Scientist: How does a small helical protein grip a surface that mixes greasy helix side chains, a strand with backbone groups open to hydrogen bonding, and charges of both signs? That is the problem posed by this site on a DUF3291 domain-containing protein from an Acidobacteriota bacterium.

The target sequence: MPKPNKWKFFKDADEAREYVVLLSYLPLKKFRTIPKFLRATSKIEKQLSESQGLIGYSLHAELLKKKFWTLSVWEDRKSLGAFVSHLPHRQTMIDLAYAMSQTKFTDWAVKGSDVPPDWDGAKRHMASE

The starting minibinder, 67 residues long: MSFREEVEELEAELNRAPGYWGFMAHLALKRLRKGEGGLTDEDREILEEAAKDHPQFAEPLEKVLNQ

Predicted complex (target, then binder):
Amino acid sequence: MPKPNKWKFFKDADEAREYVVLLSYLPLKKFRTIPKFLRATSKIEKQLSESQGLIGYSLHAELLKKKFWTLSVWEDRKSLGAFVSHLPHRQTMIDLAYAMSQTKFTDWAVKGSDVPPDWDGAKRHMASE
Amino acid sequence: MSFREEVEELEAELNRAPGYWGFMAHLALKRLRKGEGGLTDEDREILEEAAKDHPQFAEPLEKVLNQ
Repeated sequence: MPKPNKWKFFKDADEAREYVVLLSYLPLKKFRTIPKFLRATSKIEKQLSESQGLIGYSLHAELLKKKFWTLSVWEDRKSLGAFVSHLPHRQTMIDLAYAMSQTKFTDWAVKGSDVPPDWDGAKRHMASE
Repeated sequence: MSFREEVEELEAELNRAPGYWGFMAHLALKRLRKGEGGLTDEDREILEEAAKDHPQFAEPLEKVLNQ
């Protein structure tokens, strides 16, 4: 059973401060698009490492099910929005839309004392929406 | 179905539709639903692009734009 990758952190979370969590669910229609998706993911990881306001992220791939997940923590919604709208992420979402089935995104606030969010808790939060 | 309920359904459907414009439109409608400000000019452009990307949502998106 594949497990989520270790969290990659860029800043420490202040225990009393509030942060924004984004969970992205990205299922692919066909196995043949996985290499393209992974290449795009590598470029987006470079973008993440340079993104203002990123606290940390963790990726999870269920390759045999063609399901991909991203869990990220941001200082605020402005920082998250800037990442989403900047290249290569913006163009990647445009270019890969044809290859995906029904996606889902959910975001919520957490206290710094709850960073990093638990993967099972995050998936339950998405399921409740 | 009330207008509020129609916007909530549109928000959910855009969230499930793959692509950048649908996701950005989903976020704009979420901010509107939560009372976190009205639609900005940028949000209106996003909703217009989402309507082009997802013609099945064009009618409800136009209804939101005309509020």

Colleague: All structures and binding effects here are model predictions, and experiments might show something different. Each round changes the binder's template, meaning the best design so far.

Scientist: We begin with L27W, in the binder's second helix. The leucine only grazes target D107. What does a large ring do there?

Colleague: The modelled interface improves greatly, and this becomes the template. W27 lies against target L80 and G81 and hydrogen-bonds to D107. Glycine probably leaves room for the broad ring, whose NH suits an aspartate. Binder K34 also no longer sits near the like-charged target R77.

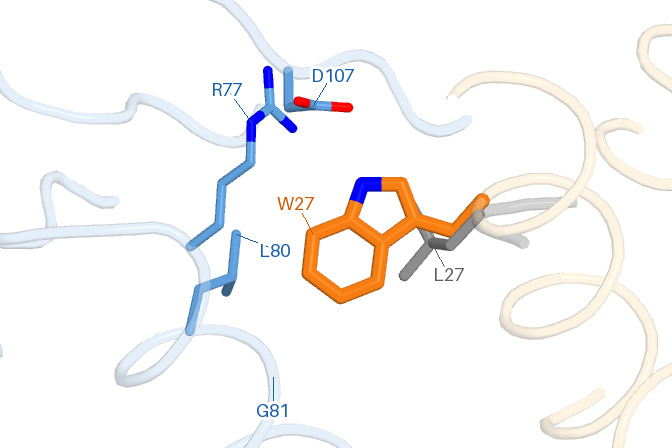
L27W beside target R77, L80, G81 and D107, with the old side chain gray, the new one orange and target residues blue. In every panel, a dashed line is a polar contact in that particular model; some don't hold up in repeat predictions, and the text doesn't count them.

Scientist: What about R16Q with Y20R? R16, in the first helix, touches target Q102 and pairs backbones with T103. Y20, in the second, rests on target V84, S85, R90, M93 and I94.

Colleague: The modelled interface deteriorates sharply, with no reliable pose, so the template stays. Arginine plausibly suits that largely greasy patch poorly, especially beside R90, but either swap could be responsible.

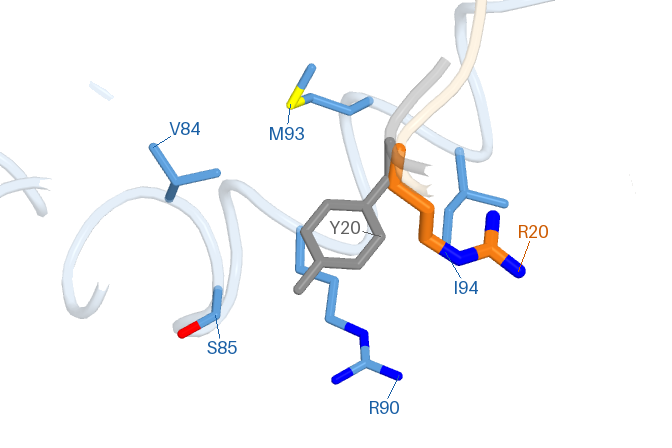
Y20R, laid onto the earlier pose, with target V84, S85, R90, M93 and I94.

Scientist: Now G19A with Y20V. G19, in the loop between those helices, brushes target M93 and A97, while Y20 covers the patch just described.

Colleague: This pair is dropped, as the modelled interface deteriorates badly and no dependable placement emerges. Valine may be too short to replace the ring, or alanine may disturb the loop. This round cannot separate them.

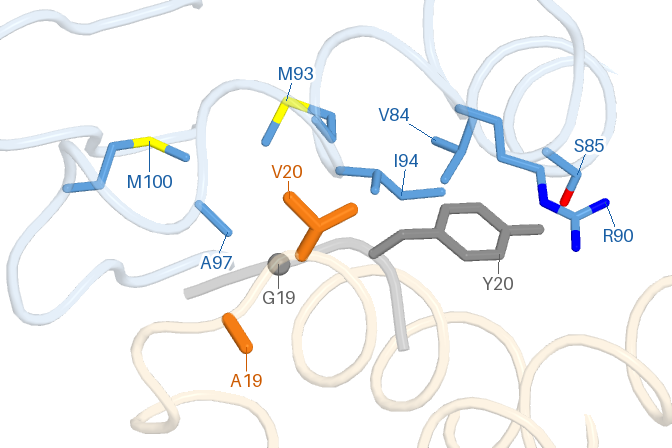
Y20V and G19A near target V84, S85, R90, M93, I94, A97 and M100.

Scientist: And R16N alone, at the residue that meets target Q102 and T103?

Colleague: A large deterioration of the modelled interface follows, leaving the pose uncertain and the template as it was. Asparagine could still pair its backbone, so I suspect the arginine's reach toward Q102, or its greater liking for helices, matters.

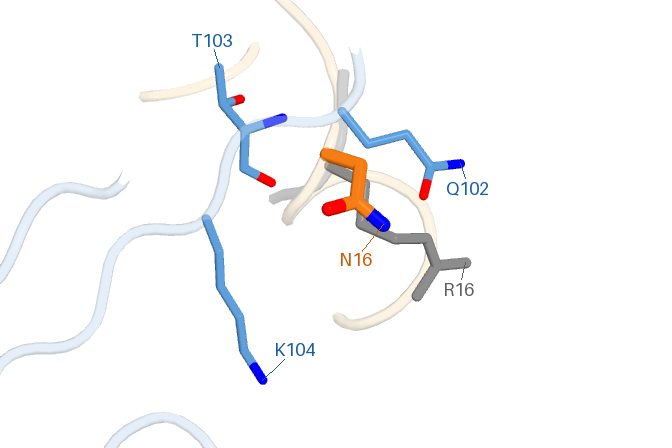
R16N, laid onto the earlier pose, beside target Q102, T103 and K104.

Scientist: M24K changes a second-helix residue that hardly touches target V84. What happens?

Colleague: The modelled interface holds about level, and the swap is not kept. K24 and binder Y20 both form hydrogen bonds to target S85, and W27 reaches V84. Such bonds may only replace ones that water already supplies.

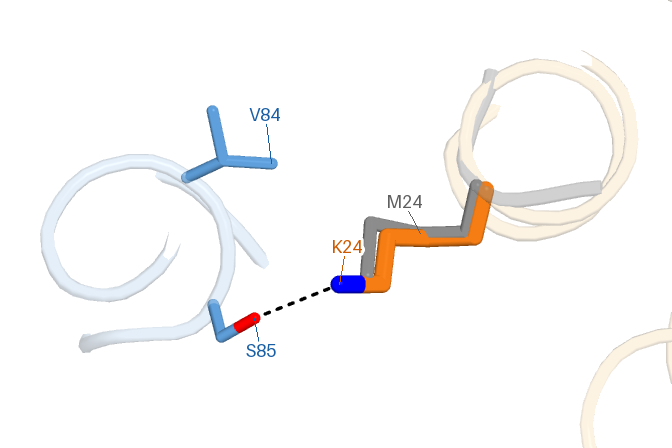
M24K next to target V84 and S85.

Scientist: Take A17Q with K30R. A17, in the loop, skims target T103. K30, in the second helix, makes a salt bridge with target D107 and hydrogen-bonds to its backbone.

Colleague: Here the modelled interface improves, and both swaps enter the template. Q17 still only skims T103. R30 keeps the D107 interactions, adding a hydrogen bond to target T106 and a salt bridge with E129, though binder R31 now lies near the like-charged target R77. Arginine's branched tip can serve several partners, which makes it the likelier cause, but the pair doesn't establish that.

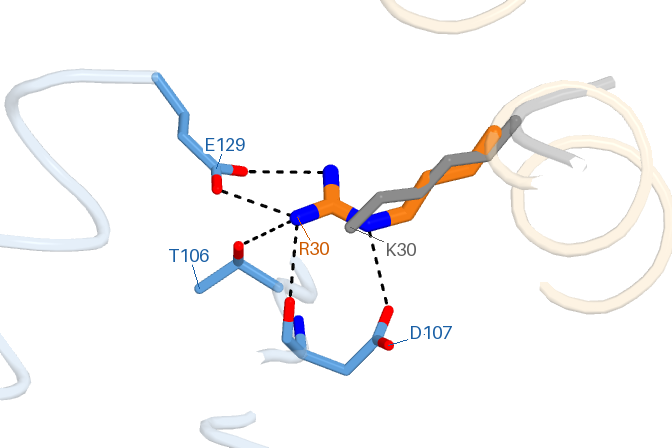
K30R among target T106, D107 and E129.

Scientist: How does M24V fare, given the methionine's faint contact with target V84?

Colleague: There is no real change in the modelled interface, so M24 stays. Valine touches V84 just as faintly. Elsewhere, binder F23 gains contact with target L22 and W27 with V84, while N15 loses its packing on the target strand and Q17 takes over its backbone bond to T103. These shifts may cancel.

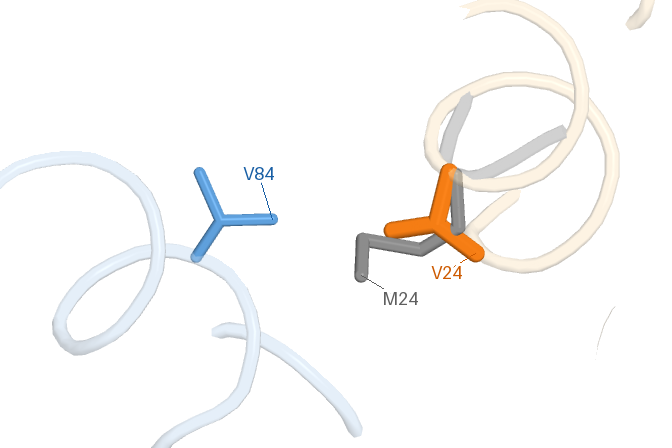
M24V beside target V84.

Scientist: Suppose R16N goes into this newer template, where R16 still touches target Q102 and pairs with T103.

Colleague: The modelled interface deteriorates, and we keep arginine. This time there is a pose: N16 retains the backbone pairing but loses Q102. Binder R30 also loses its bond to target T106, and W27 shifts from R77 toward V84. The long side chain may help seat the whole binder.

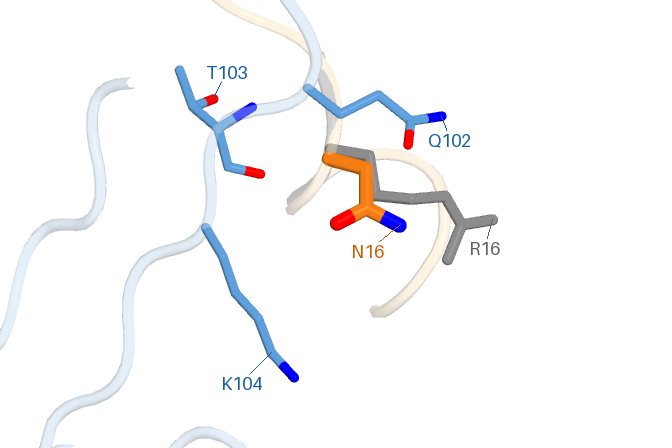
R16N with target Q102, T103 and K104.

Scientist: And M24K on this template, again replacing that light touch on target V84?

Colleague: In this setting the modelled interface deteriorates, so it is set aside. K24 and Y20 bond to target S85 as before, while binder N15 loses contact with T103, K104 and F105. But M24V loses those too without a penalty, so the contacts don't fully explain it. A swap's effect can depend on the surrounding sequence.

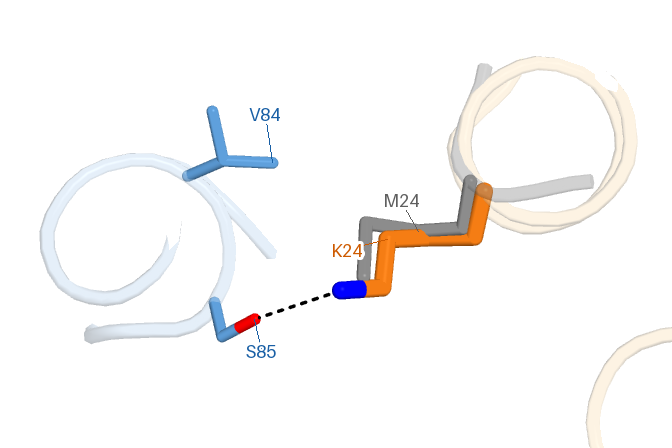
M24K facing target V84 and S85.

Scientist: Consider W27F. In the template, the tryptophan lies on target R77, L80 and G81 and hydrogen-bonds to D107.

Colleague: With phenylalanine the modelled interface deteriorates steeply, and W27 remains. F27 touches target L22 and D107, giving up the helix contacts and the hydrogen bond, and binder Y20 loses V84. Being aromatic seems insufficient: the position probably needs tryptophan's breadth, its NH, or both.

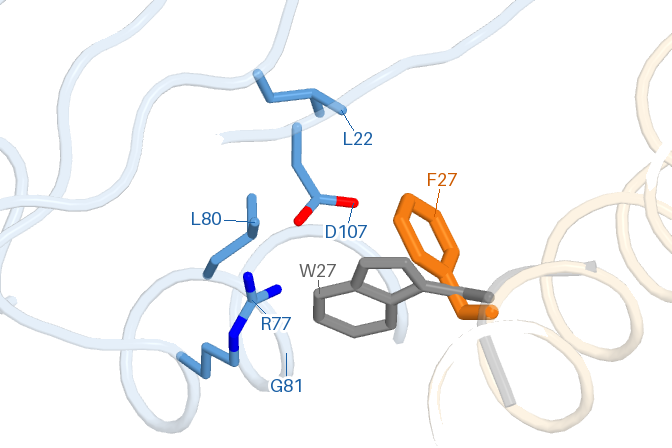
W27F amid target L22, R77, L80, G81 and D107.

Scientist: What comes of P18S? That loop proline sits against target A97 and M100.

Colleague: The modelled interface deteriorates heavily, so proline stays. Yet S18 keeps both contacts and adds a hydrogen bond to the backbone of A97. The contacts don't account for the result. Proline restricts its own backbone, and it may hold the loop in a shape that fits.

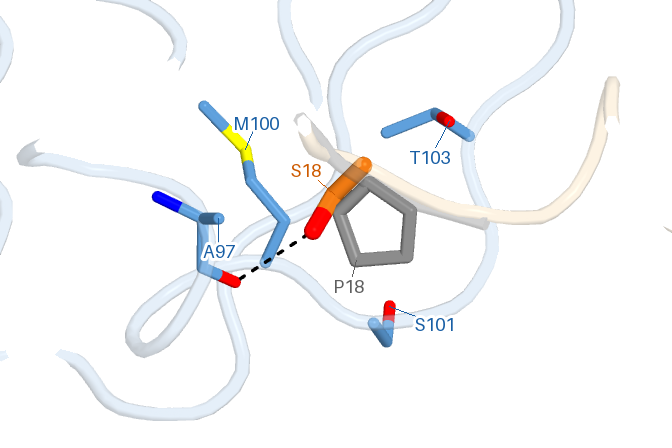
P18S near target A97, M100, S101 and T103.

Scientist: Next is R16D with W27D. R16 meets target Q102 and T103, and W27 meets R77, L80, G81 and D107.

Colleague: Neither is kept: the modelled interface deteriorates severely, and the binder finds no convincing position. Aspartate at 27 would remove the broad ring and put negative charge near D107, while at 16 it would lack reach. Either could be enough.

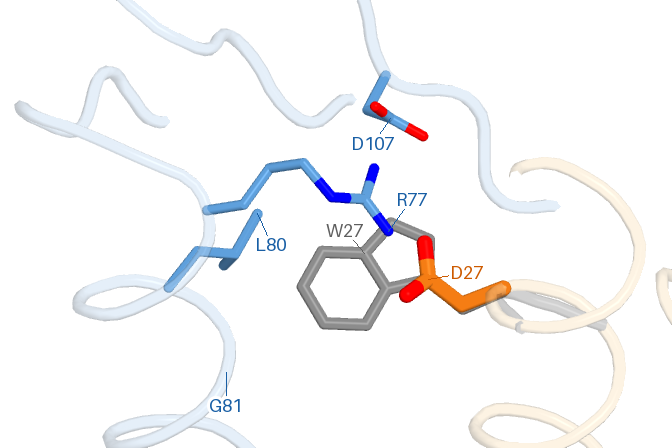
W27D, laid onto the earlier pose, with target R77, L80, G81 and D107.

Scientist: What of R30Y? The arginine bonds to target T106 and the D107 backbone, and forms salt bridges with D107 and E129.

Colleague: That brings a major deterioration in the modelled interface, with no trustworthy pose, and the template stands. Tyrosine can donate a hydrogen bond, but it has no positive charge for those acidic partners, which is probably the trouble.

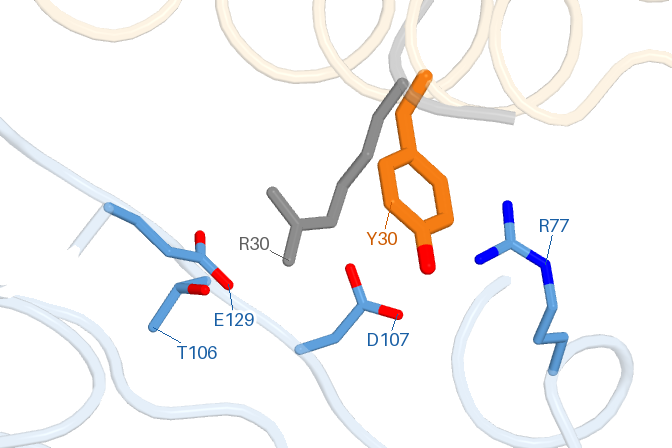
R30Y, laid onto the earlier pose, near target R77, T106, D107 and E129.

Scientist: And R30E, replacing the same links to target T106, D107 and E129?

Colleague: Again the modelled interface deteriorates greatly and no pose is secure, so R30 is retained. Glutamate would face acidic side chains, presumably turning attraction into repulsion.

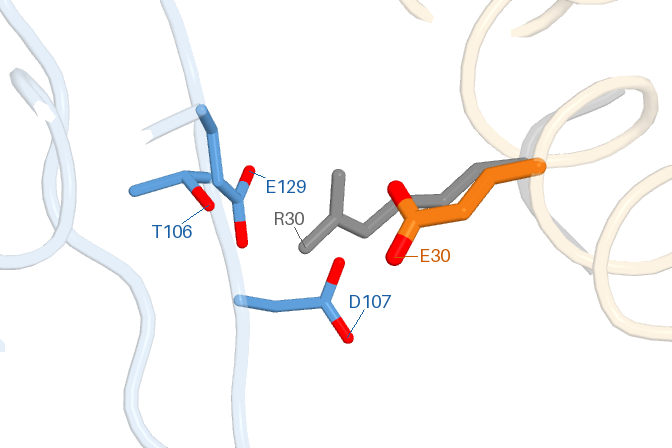
R30E, laid onto the earlier pose, facing target T106, D107 and E129.

Scientist: How about G19I with W27H? G19 grazes target M93 and A97, and W27 spans R77, L80, G81 and D107.

Colleague: The modelled interface deteriorates drastically, no clear binding arrangement appears, and both are discarded. Histidine offers a ring NH but much less surface, and isoleucine might crowd the loop. Their shares can't be told apart.

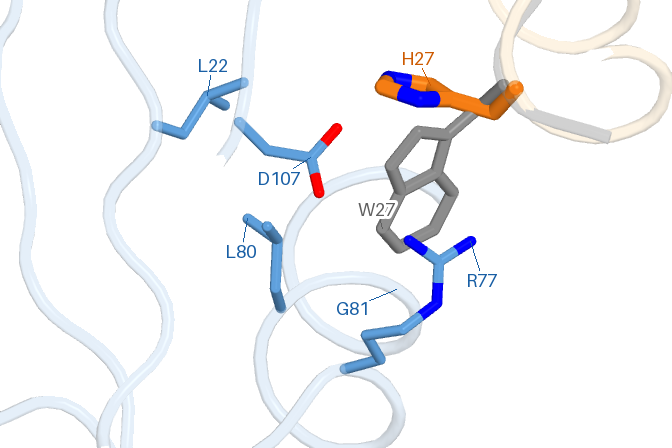
W27H, laid onto the earlier pose, among target L22, R77, L80, G81 and D107.

Scientist: Then G19A by itself, at that slight contact with target M93 and A97?

Colleague: One methyl group is enough for the modelled interface to deteriorate sharply, leaving no reliable pose. Glycine stays. The loop may need a backbone turn that glycine makes easily, or there may be no room for a side chain. So the earlier pairs that replaced G19 say little about Y20V or W27H.

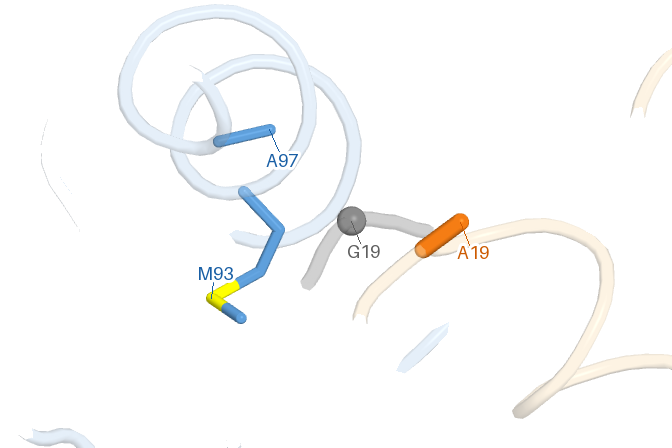
G19A close to target M93 and A97.

Scientist: G22A changes a glycine in the second helix with no lasting target contact. What does that do?

Colleague: It improves the modelled interface and joins the template. A22 makes no steady contact either, but binder P18 now also touches target T103. Alanine favors helices more than glycine does, so it may steady the helix carrying Y20, F23 and W27.

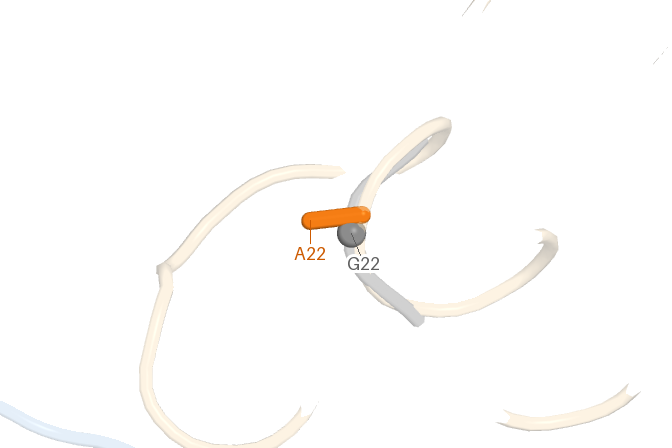
G22A, with no target residue close enough to be drawn.

Scientist: What about N15D? This first-helix asparagine lies on target K104 and F105, hydrogen-bonds to the F105 backbone, and bonds through its own backbone to T103.

Colleague: Despite the similar shape, the modelled interface deteriorates markedly, with no credible pose, and N15 is kept. Aspartate lacks the amide NH₂, so it probably can't satisfy a backbone carbonyl on the strand. Nearby K104 apparently doesn't compensate.

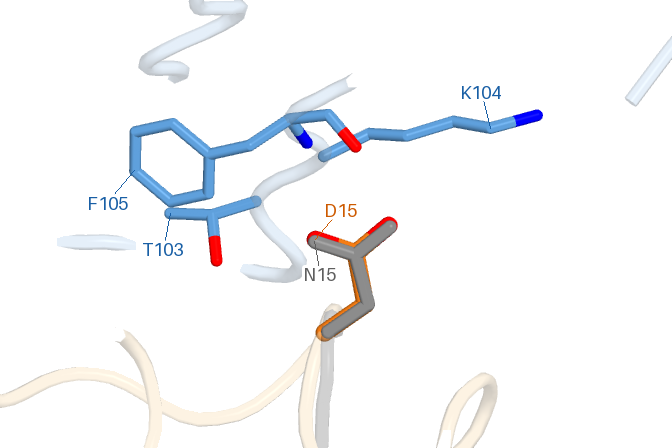
N15D, laid onto the earlier pose, against target T103, K104 and F105.

Scientist: And R30K, where the arginine engages target T106, D107 and E129?

Colleague: The modelled interface deteriorates, though less than with tyrosine or glutamate, and arginine stays. K30 holds D107 but loses T106 and E129, and binder N15 and P18 lose their T103 contacts. This single swap supports arginine's part in the earlier paired gain: charge seems to matter, and the branched tip adds more.

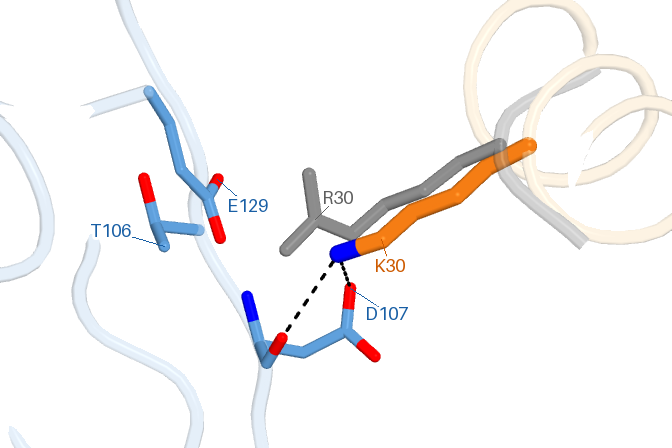
R30K beside target T106, D107 and E129.

Scientist: Which design comes out best overall?

Colleague: The template carrying A17Q, G22A, L27W and K30R. Its modelled interface improves greatly on the starting one and is predicted with confidence.

Its sequence: MSFREEVEELEAELNRQPGYWAFMAHWALRRLRKGEGGLTDEDREILEEAAKDHPQFAEPLEKVLNQ

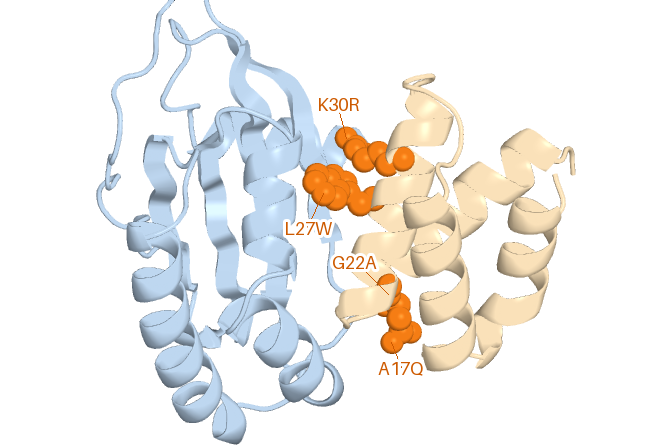
The final complex, with the target pale blue, the binder pale orange and side chains that differ from the start as orange spheres.

Scientist: So what does this target want from a binder?

Colleague: Along the target strand, the predictions favor a neutral amide at binder position 15 for the F105 backbone, and a long arginine at 16, touching Q102 while its backbone pairs with T103. At 30 they favor arginine, linking T106, D107 and E129.

Against the target's helical surface, they favor tryptophan at 27, covering L80 and G81 while bonding to D107. The aromatic Y20 and F23 cover the greasy patch around V84 and M93, though Y20 is never changed alone and F23 is never changed.

Shape appears to count too, with proline at 18 and glycine at 19 in the loop, and alanine at 22 in the helix. Neither swap at 24 offers a gain. The predictions argue against acids at 15 or 30, losing the positive charge at 30, smaller side chains at 16 or 27, and adding any side chain at 19 or trading the loop's proline for an extra hydrogen bond.